Q: The target is primosomal replication protein N from Neisseriales: MQNQLVLTAAVEREDALRYTPAGLPVLEMWLRHQSRQREAGFERDVGCEVQALLIGEAARKLSGSLAGKMVTVSGFLSQRSLRNPRLVLHIEHVEFVKG
The starting antibody Fv is: VH: QVQLPESGPRLVKPSETLSLTCSVSGESIKTVEVDWTWIRQHPGKGLEWIGNIDYDGDTYYSPSLKTRLTISIDTSKNQFYLRLNSATAADTAVYYCARDVEFYTTGKPYIAGMDVWGQGTTVTVSS VL: DIVMTQSPLSLPVTPGEPASISCRSSQSLKNSLGTDLLDWYLQKPGQSPQLLIYLVSNRFSGVPDRFSGSGSGTYFTLKISRVEAEDVGVYYCMQSQNQRFTFGQGTKVEIK

Computed backbone of the complex, before any changes:
Amino acid sequence: MQNQLVLTAAVEREDALRYTPAGLPVLEMWLRHQSRQREAGFERDVGCEVQALLIGEAARKLSGSLAGKMVTVSGFLSQRSLRNPRLVLHIEHVEFVKG
Amino acid sequence: QVQLPESGPRLVKPSETLSLTCSVSGESIKTVEVDWTWIRQHPGKGLEWIGNIDYDGDTYYSPSLKTRLTISIDTSKNQFYLRLNSATAADTAVYYCARDVEFYTTGKPYIAGMDVWGQGTTVTVSS
Amino acid sequence: DIVMTQSPLSLPVTPGEPASISCRSSQSLKNSLGTDLLDWYLQKPGQSPQLLIYLVSNRFSGVPDRFSGSGSGTYFTLKISRVEAEDVGVYYCMQSQNQRFTFGQGTKVEIK
Repeated sequence: MQNQLVLTAAVEREDALRYTPAGLPVLEMWLRHQSRQREAGFERDVGCEVQALLIGEAARKLSGSLAGKMVTVSGFLSQRSLRNPRLVLHIEHVEFVKG
Repeated sequence: QVQLPESGPRLVKPSETLSLTCSVSGESIKTVEVDWTWIRQHPGKGLEWIGNIDYDGDTYYSPSLKTRLTISIDTSKNQFYLRLNSATAADTAVYYCARDVEFYTTGKPYIAGMDVWGQGTTVTVSS
Repeated sequence: DIVMTQSPLSLPVTPGEPASISCRSSQSLKNSLGTDLLDWYLQKPGQSPQLLIYLVSNRFSGVPDRFSGSGSGTYFTLKISRVEAEDVGVYYCMQSQNQRFTFGQGTKVEIK
């Protein structure tokens, strides 16, 4: 079943590298998106802030390099936990946007 | 190995602020998939959830206490805190802090719940 | 808020006999994934509470297999197949939907 989000955004905040109890590295960030989108035949300004996280070796590799950058991320949406229905973007791929 | 001692004044006067500290040892308070929780137990009564704060600093409060309640975290001290304003005798209880976890292996939780509790601290609200 | 109701509130037992505690919620405890968000805690005399069973039926580490949990939706049961003296204390069910936690009133299990 498909669950895929692609978003170009500025990394407004990048937390320090953290670890799960199992020792997996986790990098949490806040992405700010702004664009114009076409909806029902009309253009409008859209913006959002999305909490996102990157887990595994990619988190270790990219830690300290994302804050203040423009990136295109792809991944899936999930609830924060079984008990917390807040949506979080689980990043599978990060690409820096060239100036 | 993870321990959660509670500390703070044992006696609080009515109308004053009840303030408690939970000191987290054996683990970073910033551990992912962990929420930090306050629970209380009135004399001779059952358990009552007060609220929790997650590793990002977001808080969730019992509706009955929300207007008087602040839970906060200090990651540099590895501590989290309870403040309950305008204390009354009805706030007399044993106060516990607890670690609330949701840990996964192959896509399902191998543990979820409040798996580590402090020893509890008794707070009496009395003039 | 979700109300959690335990029965019985007091349960005197003879060692070696089974015990059963029920927990009923005022609404379904299933989340959007169909997971029942119901846990069981034990508070032994003079001790802090301890996690016993999580997510209905999963025993926490170190919990003997004489403890079992079952149920779905609004009705849940904790069973002790053969009560031992160390099992005395107050048993609480707890729901955790939407980051709002509610304990049942507790069931006091004691040796008669």
How does it sit?

A: All structures and binding effects here are computed, with none measured at the bench. Heavy chain (HC) and light chain (LC) residues are numbered sequentially along each chain. HC T31, V32 and F103 lie against the target's R18 to P21 stretch. HC D35, D54, D56 and D58 form salt bridges among target R18, R80 and R86, while CDR-H3 and the LC surround the loop bearing target L82 and R83.

Q: What does HC K30T + D58N + D100K + F103K do?

A: It is predicted to leave binding about unchanged. HC N58 gives up a salt bridge to target R86, K100 puts a like charge beside target R83, and K103 leaves target P21. The pose shifts, however, and new contacts, including an HC D35 salt bridge to target R83, may compensate. The starting design remains the parent sequence.

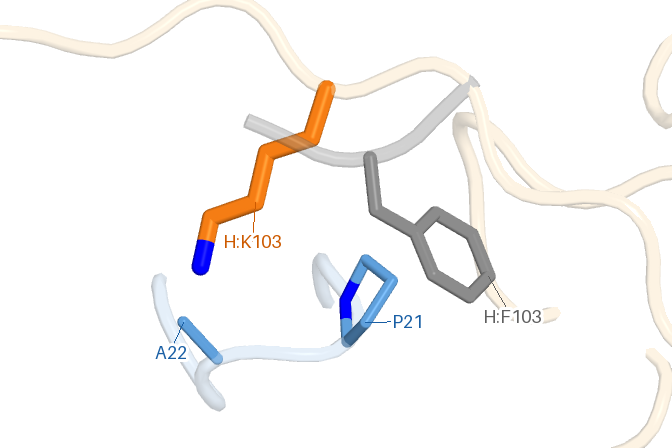
HC F103K near target P21 and A22, with the old side chain gray, the new one orange and target residues blue. The close-ups each come from a single predicted structure, whose polar contacts are dashed; only those that persist from model to model count as bonds in the text.

Q: And HC T31N + F103W + G113R + LC S32H?

A: This variant is predicted to diminish binding and is dropped. In the parent sequence, HC T31 and F103 rest on target P21, HC G113 grazes target R83, and LC S32 hydrogen-bonds to target Q79. The variant has no reliable placement, so its contacts cannot explain the loss.

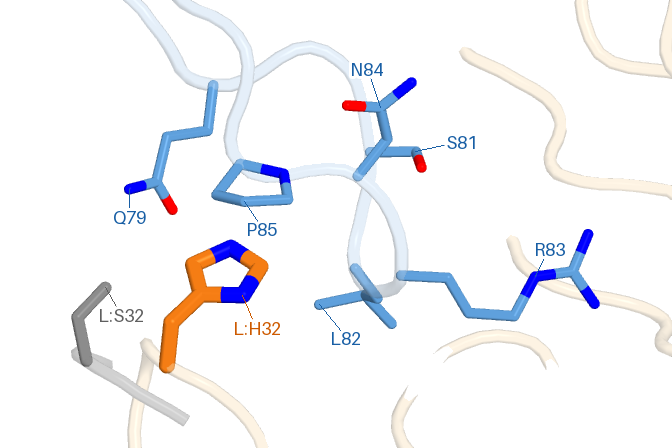
LC S32H with target Q79 and S81 to P85.

Q: How about HC F103Y + A112Y + LC S96D?

A: It is predicted to boost binding and becomes the parent sequence. HC Y103 keeps a ring on target P21, and Y112 reaches target L82, which alanine did not. LC D96 adds a salt bridge to target R83, as does HC D35, while HC E102 loses its own. Covering the leucine and pairing the arginine's charge both plausibly help.

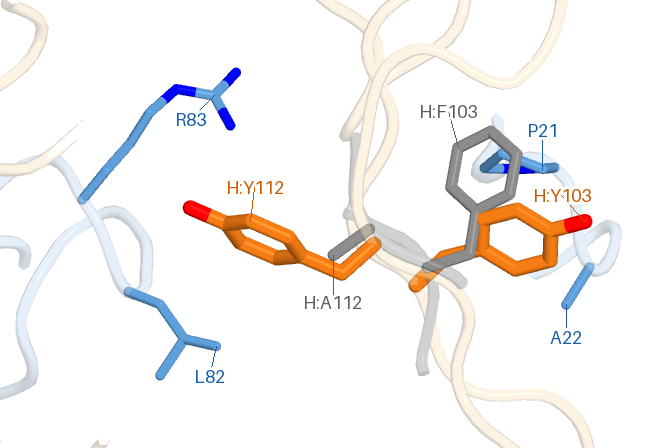
HC F103Y and A112Y with target P21, A22, L82 and R83.

Q: What comes of HC K30S + P109I?

A: The pair is predicted to be helpful and is carried forward. HC S30 only brushes target R18, as lysine did, and I109 in CDR-H3 newly grazes target L82. Removing a positive charge near an arginine could contribute, but such light contacts explain little.

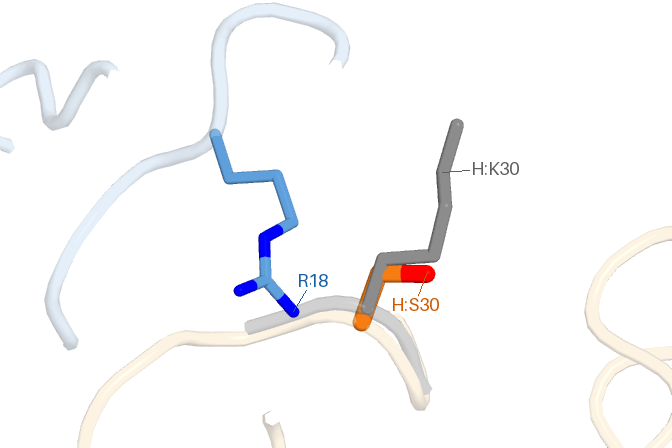
HC K30S beside target R18.

Q: What about HC Y55Q + I109Y + LC N31L + D96Y?

A: It is predicted to be harmful, so the parent sequence stands. HC Q55 adds a hydrogen bond to target R80, but Y109 leaves target L82. LC L31 trades a hydrogen bond to that leucine's backbone for packing, and LC Y96 touches target R83 without a salt bridge. The lost polar contacts may outweigh the gain.

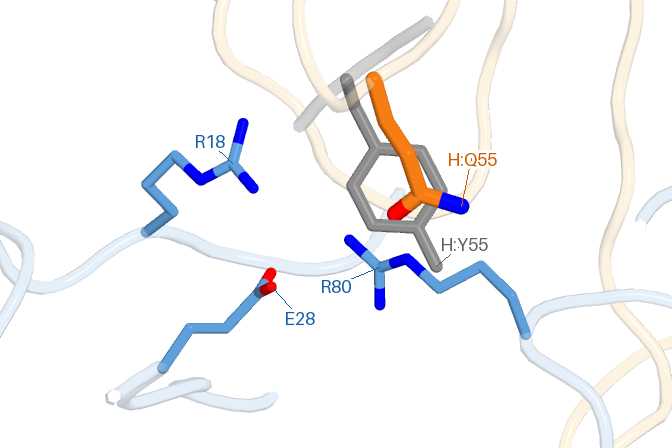
HC Y55Q with target R18, E28 and R80.

Q: And HC D56S + K108R + LC Q97L?

A: These mutations are predicted to be harmless, with no real gain, and are not kept. HC D56 in CDR-H2 forms salt bridges to target R80 and R86 but sits near the like-charged target E28. Serine hydrogen-bonds to target R80 instead, so lost attraction and relieved repulsion may cancel. HC 108 stays off the target, and LC 97 still just skims target R83.

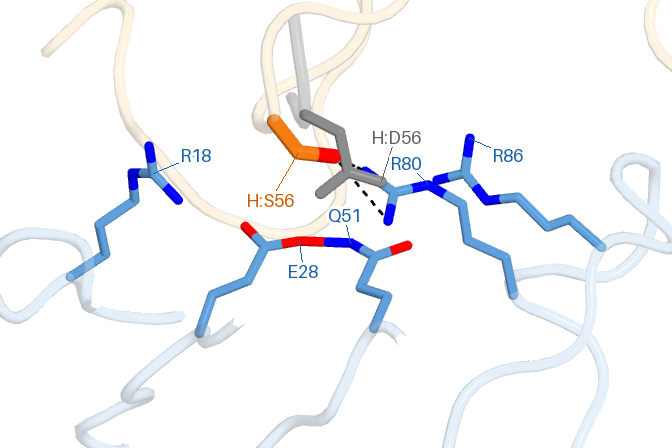
HC D56S among target R18, E28, Q51, R80 and R86.

Q: What happens with HC D56S + T106R + I111L + LC Q97L?

A: This set is predicted to boost binding and becomes the parent sequence. HC S56 and LC L97 behave as in the previous variant, which points to the differing CDR-H3 mutations. Neither HC R106 nor L111 holds a target contact, but HC Y112 gains a hydrogen bond to target R83, suggesting an indirect effect on the loop.

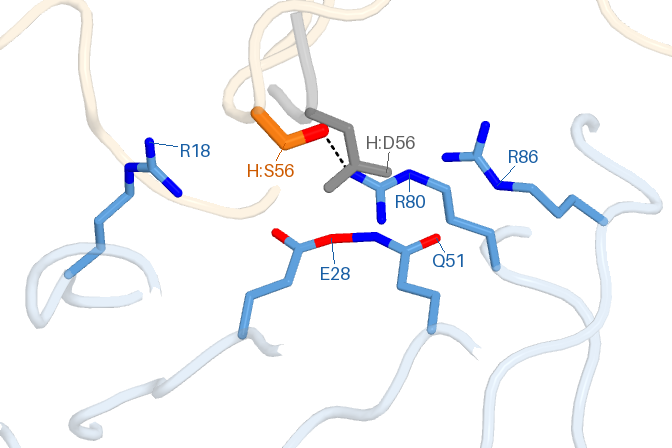
HC D56S with target R18, E28, Q51, R80 and R86.

Q: How does HC V32M + Y103I + LC N31I + F101E fare?

A: It is predicted to diminish binding sharply and is discarded. HC M32 loses valine's packing on target Y19 and T20 and its backbone hydrogen bond to Y19, though HC I103 still meets target P21. LC I31 cannot hydrogen-bond to the backbone of target L82, and LC E101 scarcely reaches target R83, where phenylalanine packed. A nearby negative charge seems insufficient without a close fit.

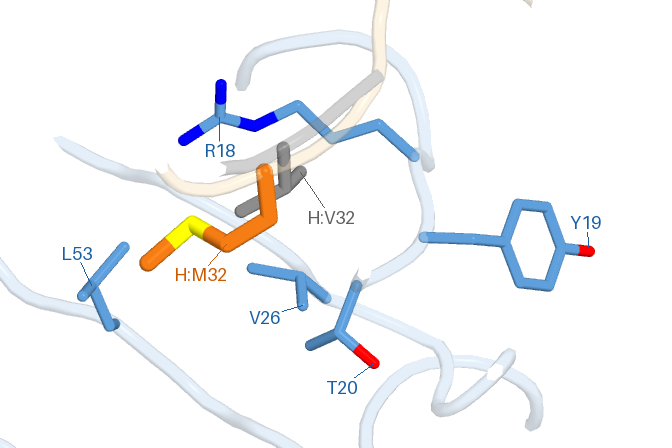
HC V32M with target R18, Y19, T20, V26 and L53.

Q: And HC Y104R + K108R?

A: Predicted binding hardly moves, and the parent sequence stays. HC R104 brushes target L82, as tyrosine did, along with target A22. Neither residue at HC 108 makes a lasting contact. These peripheral CDR-H3 positions appear to tolerate arginine.

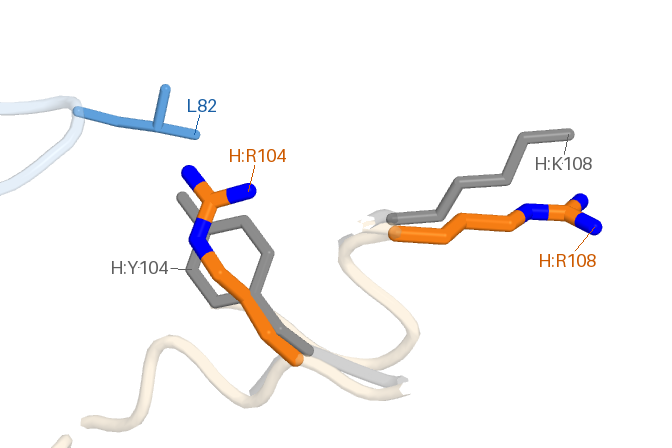
HC Y104R and K108R near target L82.

Q: What does LC L97M + F101L do?

A: It is predicted to be harmful and is not kept. LC 97 remains marginal, but the smaller LC L101 loses the phenyl ring's packing on target R83. HC Y112 also loses its hydrogen bond to that arginine. The ring probably helps enclose the long side chain.

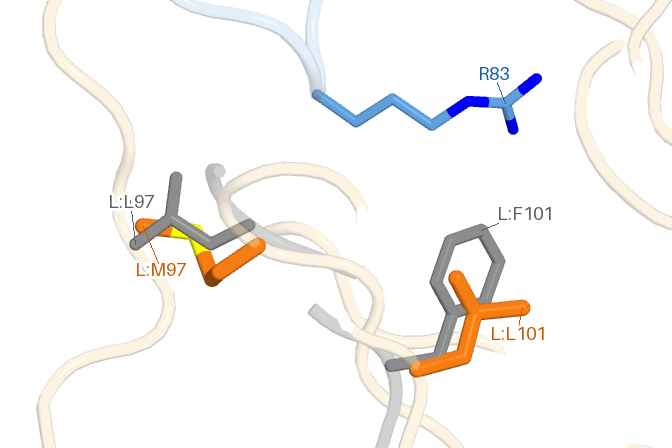
LC L97M and F101L beside target R83.

Q: What about HC S30K + Y112L?

A: This variant is predicted to diminish binding greatly, so it is dropped. HC L112 loses both tyrosine's packing on target L82 and its hydrogen bond to target R83, although HC L111 now meets that leucine. HC K30 still only grazes target R18. The tyrosine is the likelier cause, but the returning lysine may contribute.

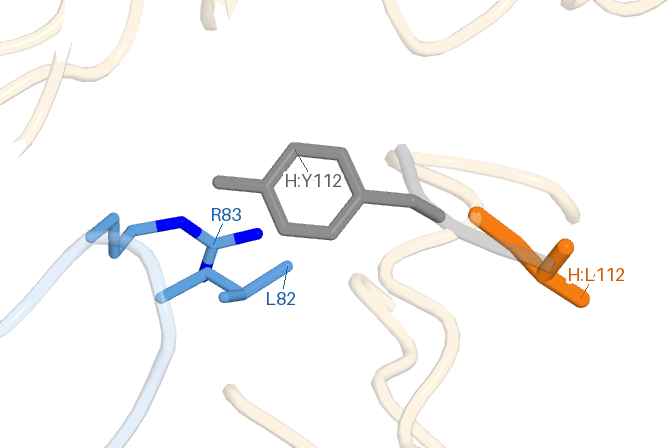
HC Y112L with target L82 and R83.

Q: And HC Y112N + LC D96S + L97Q?

A: The combination is predicted to be harmful, leaving the parent sequence in place. HC N112 hardly reaches target L82 and R83, so polarity alone seems a poor substitute for tyrosine. LC S96 still packs against target R83 but forms no salt bridge, and the one from HC D35 disappears too. LC 97 remains peripheral.

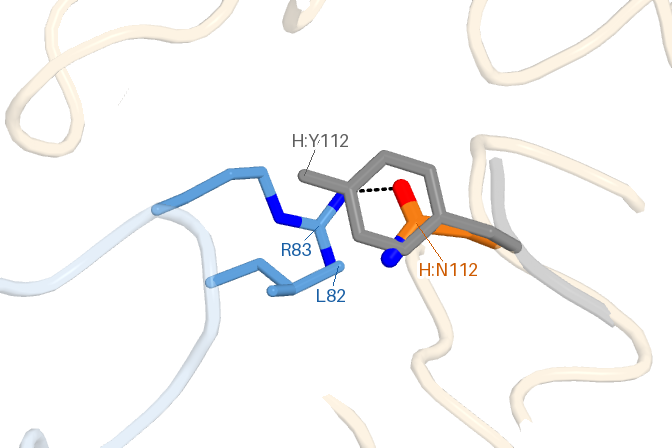
HC Y112N near target L82 and R83.

Q: How about HC E33Y + Y55T + I109V?

A: It is predicted to diminish binding substantially and is set aside. HC Y33 keeps target T20 but loses P21. HC T55 hydrogen-bonds to target R18 instead of packing on R80, and the shorter V109 leaves target L82. New HC Y103 contacts with target T20 and A22 apparently cannot offset the lost packing.

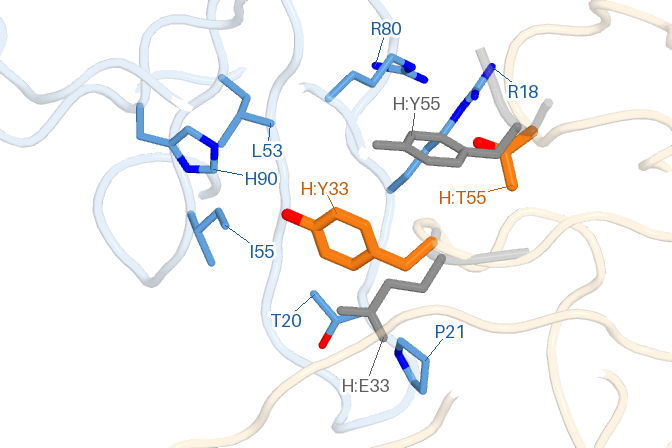
HC E33Y and Y55T with target R18, T20, P21 and R80 among the surrounding residues.

Q: What comes of HC S30W + T31R + D100E + LC D96A?

A: These mutations are predicted to be harmful and are not adopted. HC W30 packs against target R18, R31 adds a hydrogen bond to the backbone of target P21, and E100 retains the salt bridge to target R83. Yet LC A96 loses its salt bridge there, and HC Y112 its hydrogen bond. Gains in CDR-H1 seem not to repay a looser hold on that arginine.

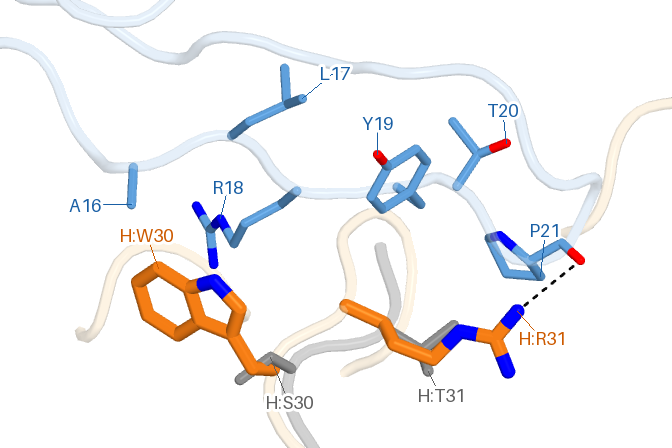
HC T31R and S30W along target A16 to P21.

Q: And HC E102S + LC N31L?

A: The pair is predicted to diminish binding severely and is discarded. HC E102 and LC N31 both hydrogen-bond to the backbone of target L82, and the glutamate also packs on target S81 and L82. Serine is much shorter, and leucine's side chain cannot hydrogen-bond. No dependable pose emerges, so losing this backbone grip is only a plausible explanation.

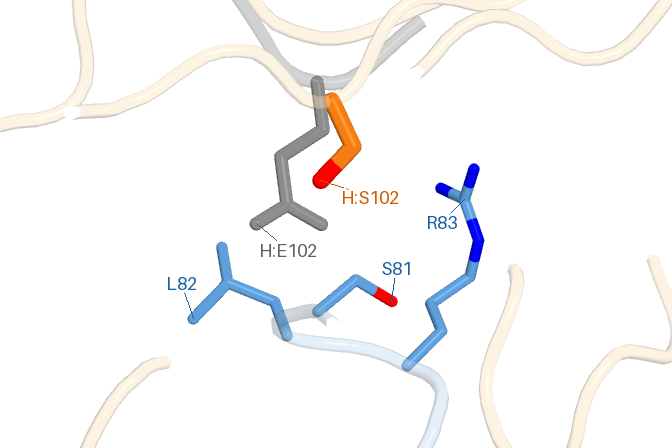
HC E102S with target S81, L82 and R83.

Q: What does HC V32T + V101P + Y103E + LC D96S do?

A: It is predicted to be harmful, and the parent sequence is retained. HC T32 adds hydrogen bonds to the backbone of target Y19 and T20, while E103 leaves target P21 to bond with T20 and A22. HC P101 loses a faint touch on target R83, and LC S96 loses the salt bridge. The extra hydrogen bonds apparently do not cover these losses.

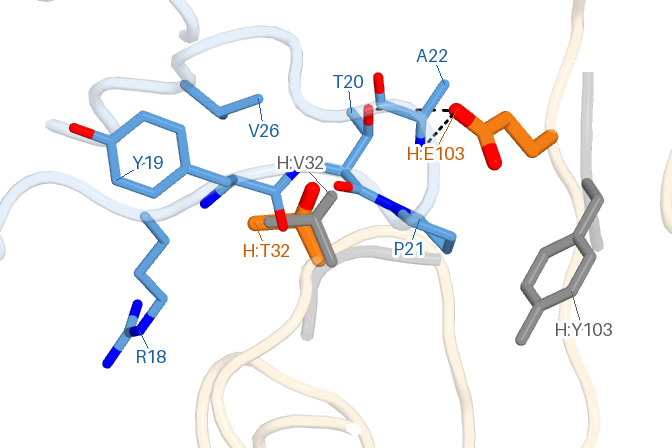
HC V32T and Y103E with target R18 to A22 and V26.

Q: Which design comes out best?

A: The one carrying HC K30S + D56S + F103Y + T106R + P109I + I111L + A112Y + LC S96D + Q97L. It is predicted to bind far better than the start, with moderate confidence in the interface: VH: QVQLPESGPRLVKPSETLSLTCSVSGESISTVEVDWTWIRQHPGKGLEWIGNIDYSGDTYYSPSLKTRLTISIDTSKNQFYLRLNSATAADTAVYYCARDVEYYTRGKIYLYGMDVWGQGTTVTVSS VL: DIVMTQSPLSLPVTPGEPASISCRSSQSLKNSLGTDLLDWYLQKPGQSPQLLIYLVSNRFSGVPDRFSGSGSGTYFTLKISRVEAEDVGVYYCMQDLNQRFTFGQGTKVEIK

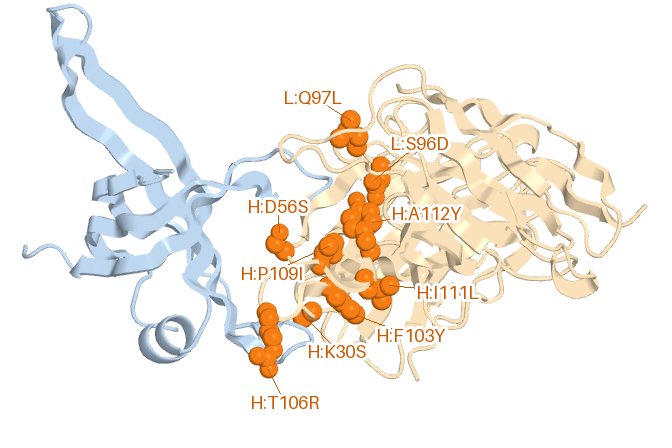
The final complex, with the target pale blue, the binder pale orange and side chains that differ from the start as orange spheres.

Q: What does this target want from a binder?

A: The predictions favor enclosing its L82 and R83 loop. Target R83 suits acidic partners at LC 96, HC 35 and HC 100, with an aromatic ring at LC 101. Target L82 suits hydrophobic cover from HC I109 and backbone hydrogen bonds from HC E102 and LC N31. Tyrosine at HC 112 serves both residues.

Elsewhere, they favor a compact HC V32 against target R18 to T20, a ring at HC 103 on target P21, and HC Y55 on target R80. HC D54 and D58 pair with target R80 and R86, but HC 56, near target E28, needs no charge.

They argue against shrinking HC Y112 or LC F101, removing the charge at LC 96, or making LC 31 hydrophobic. Because the mutations come in groups, each single-position preference remains an inference.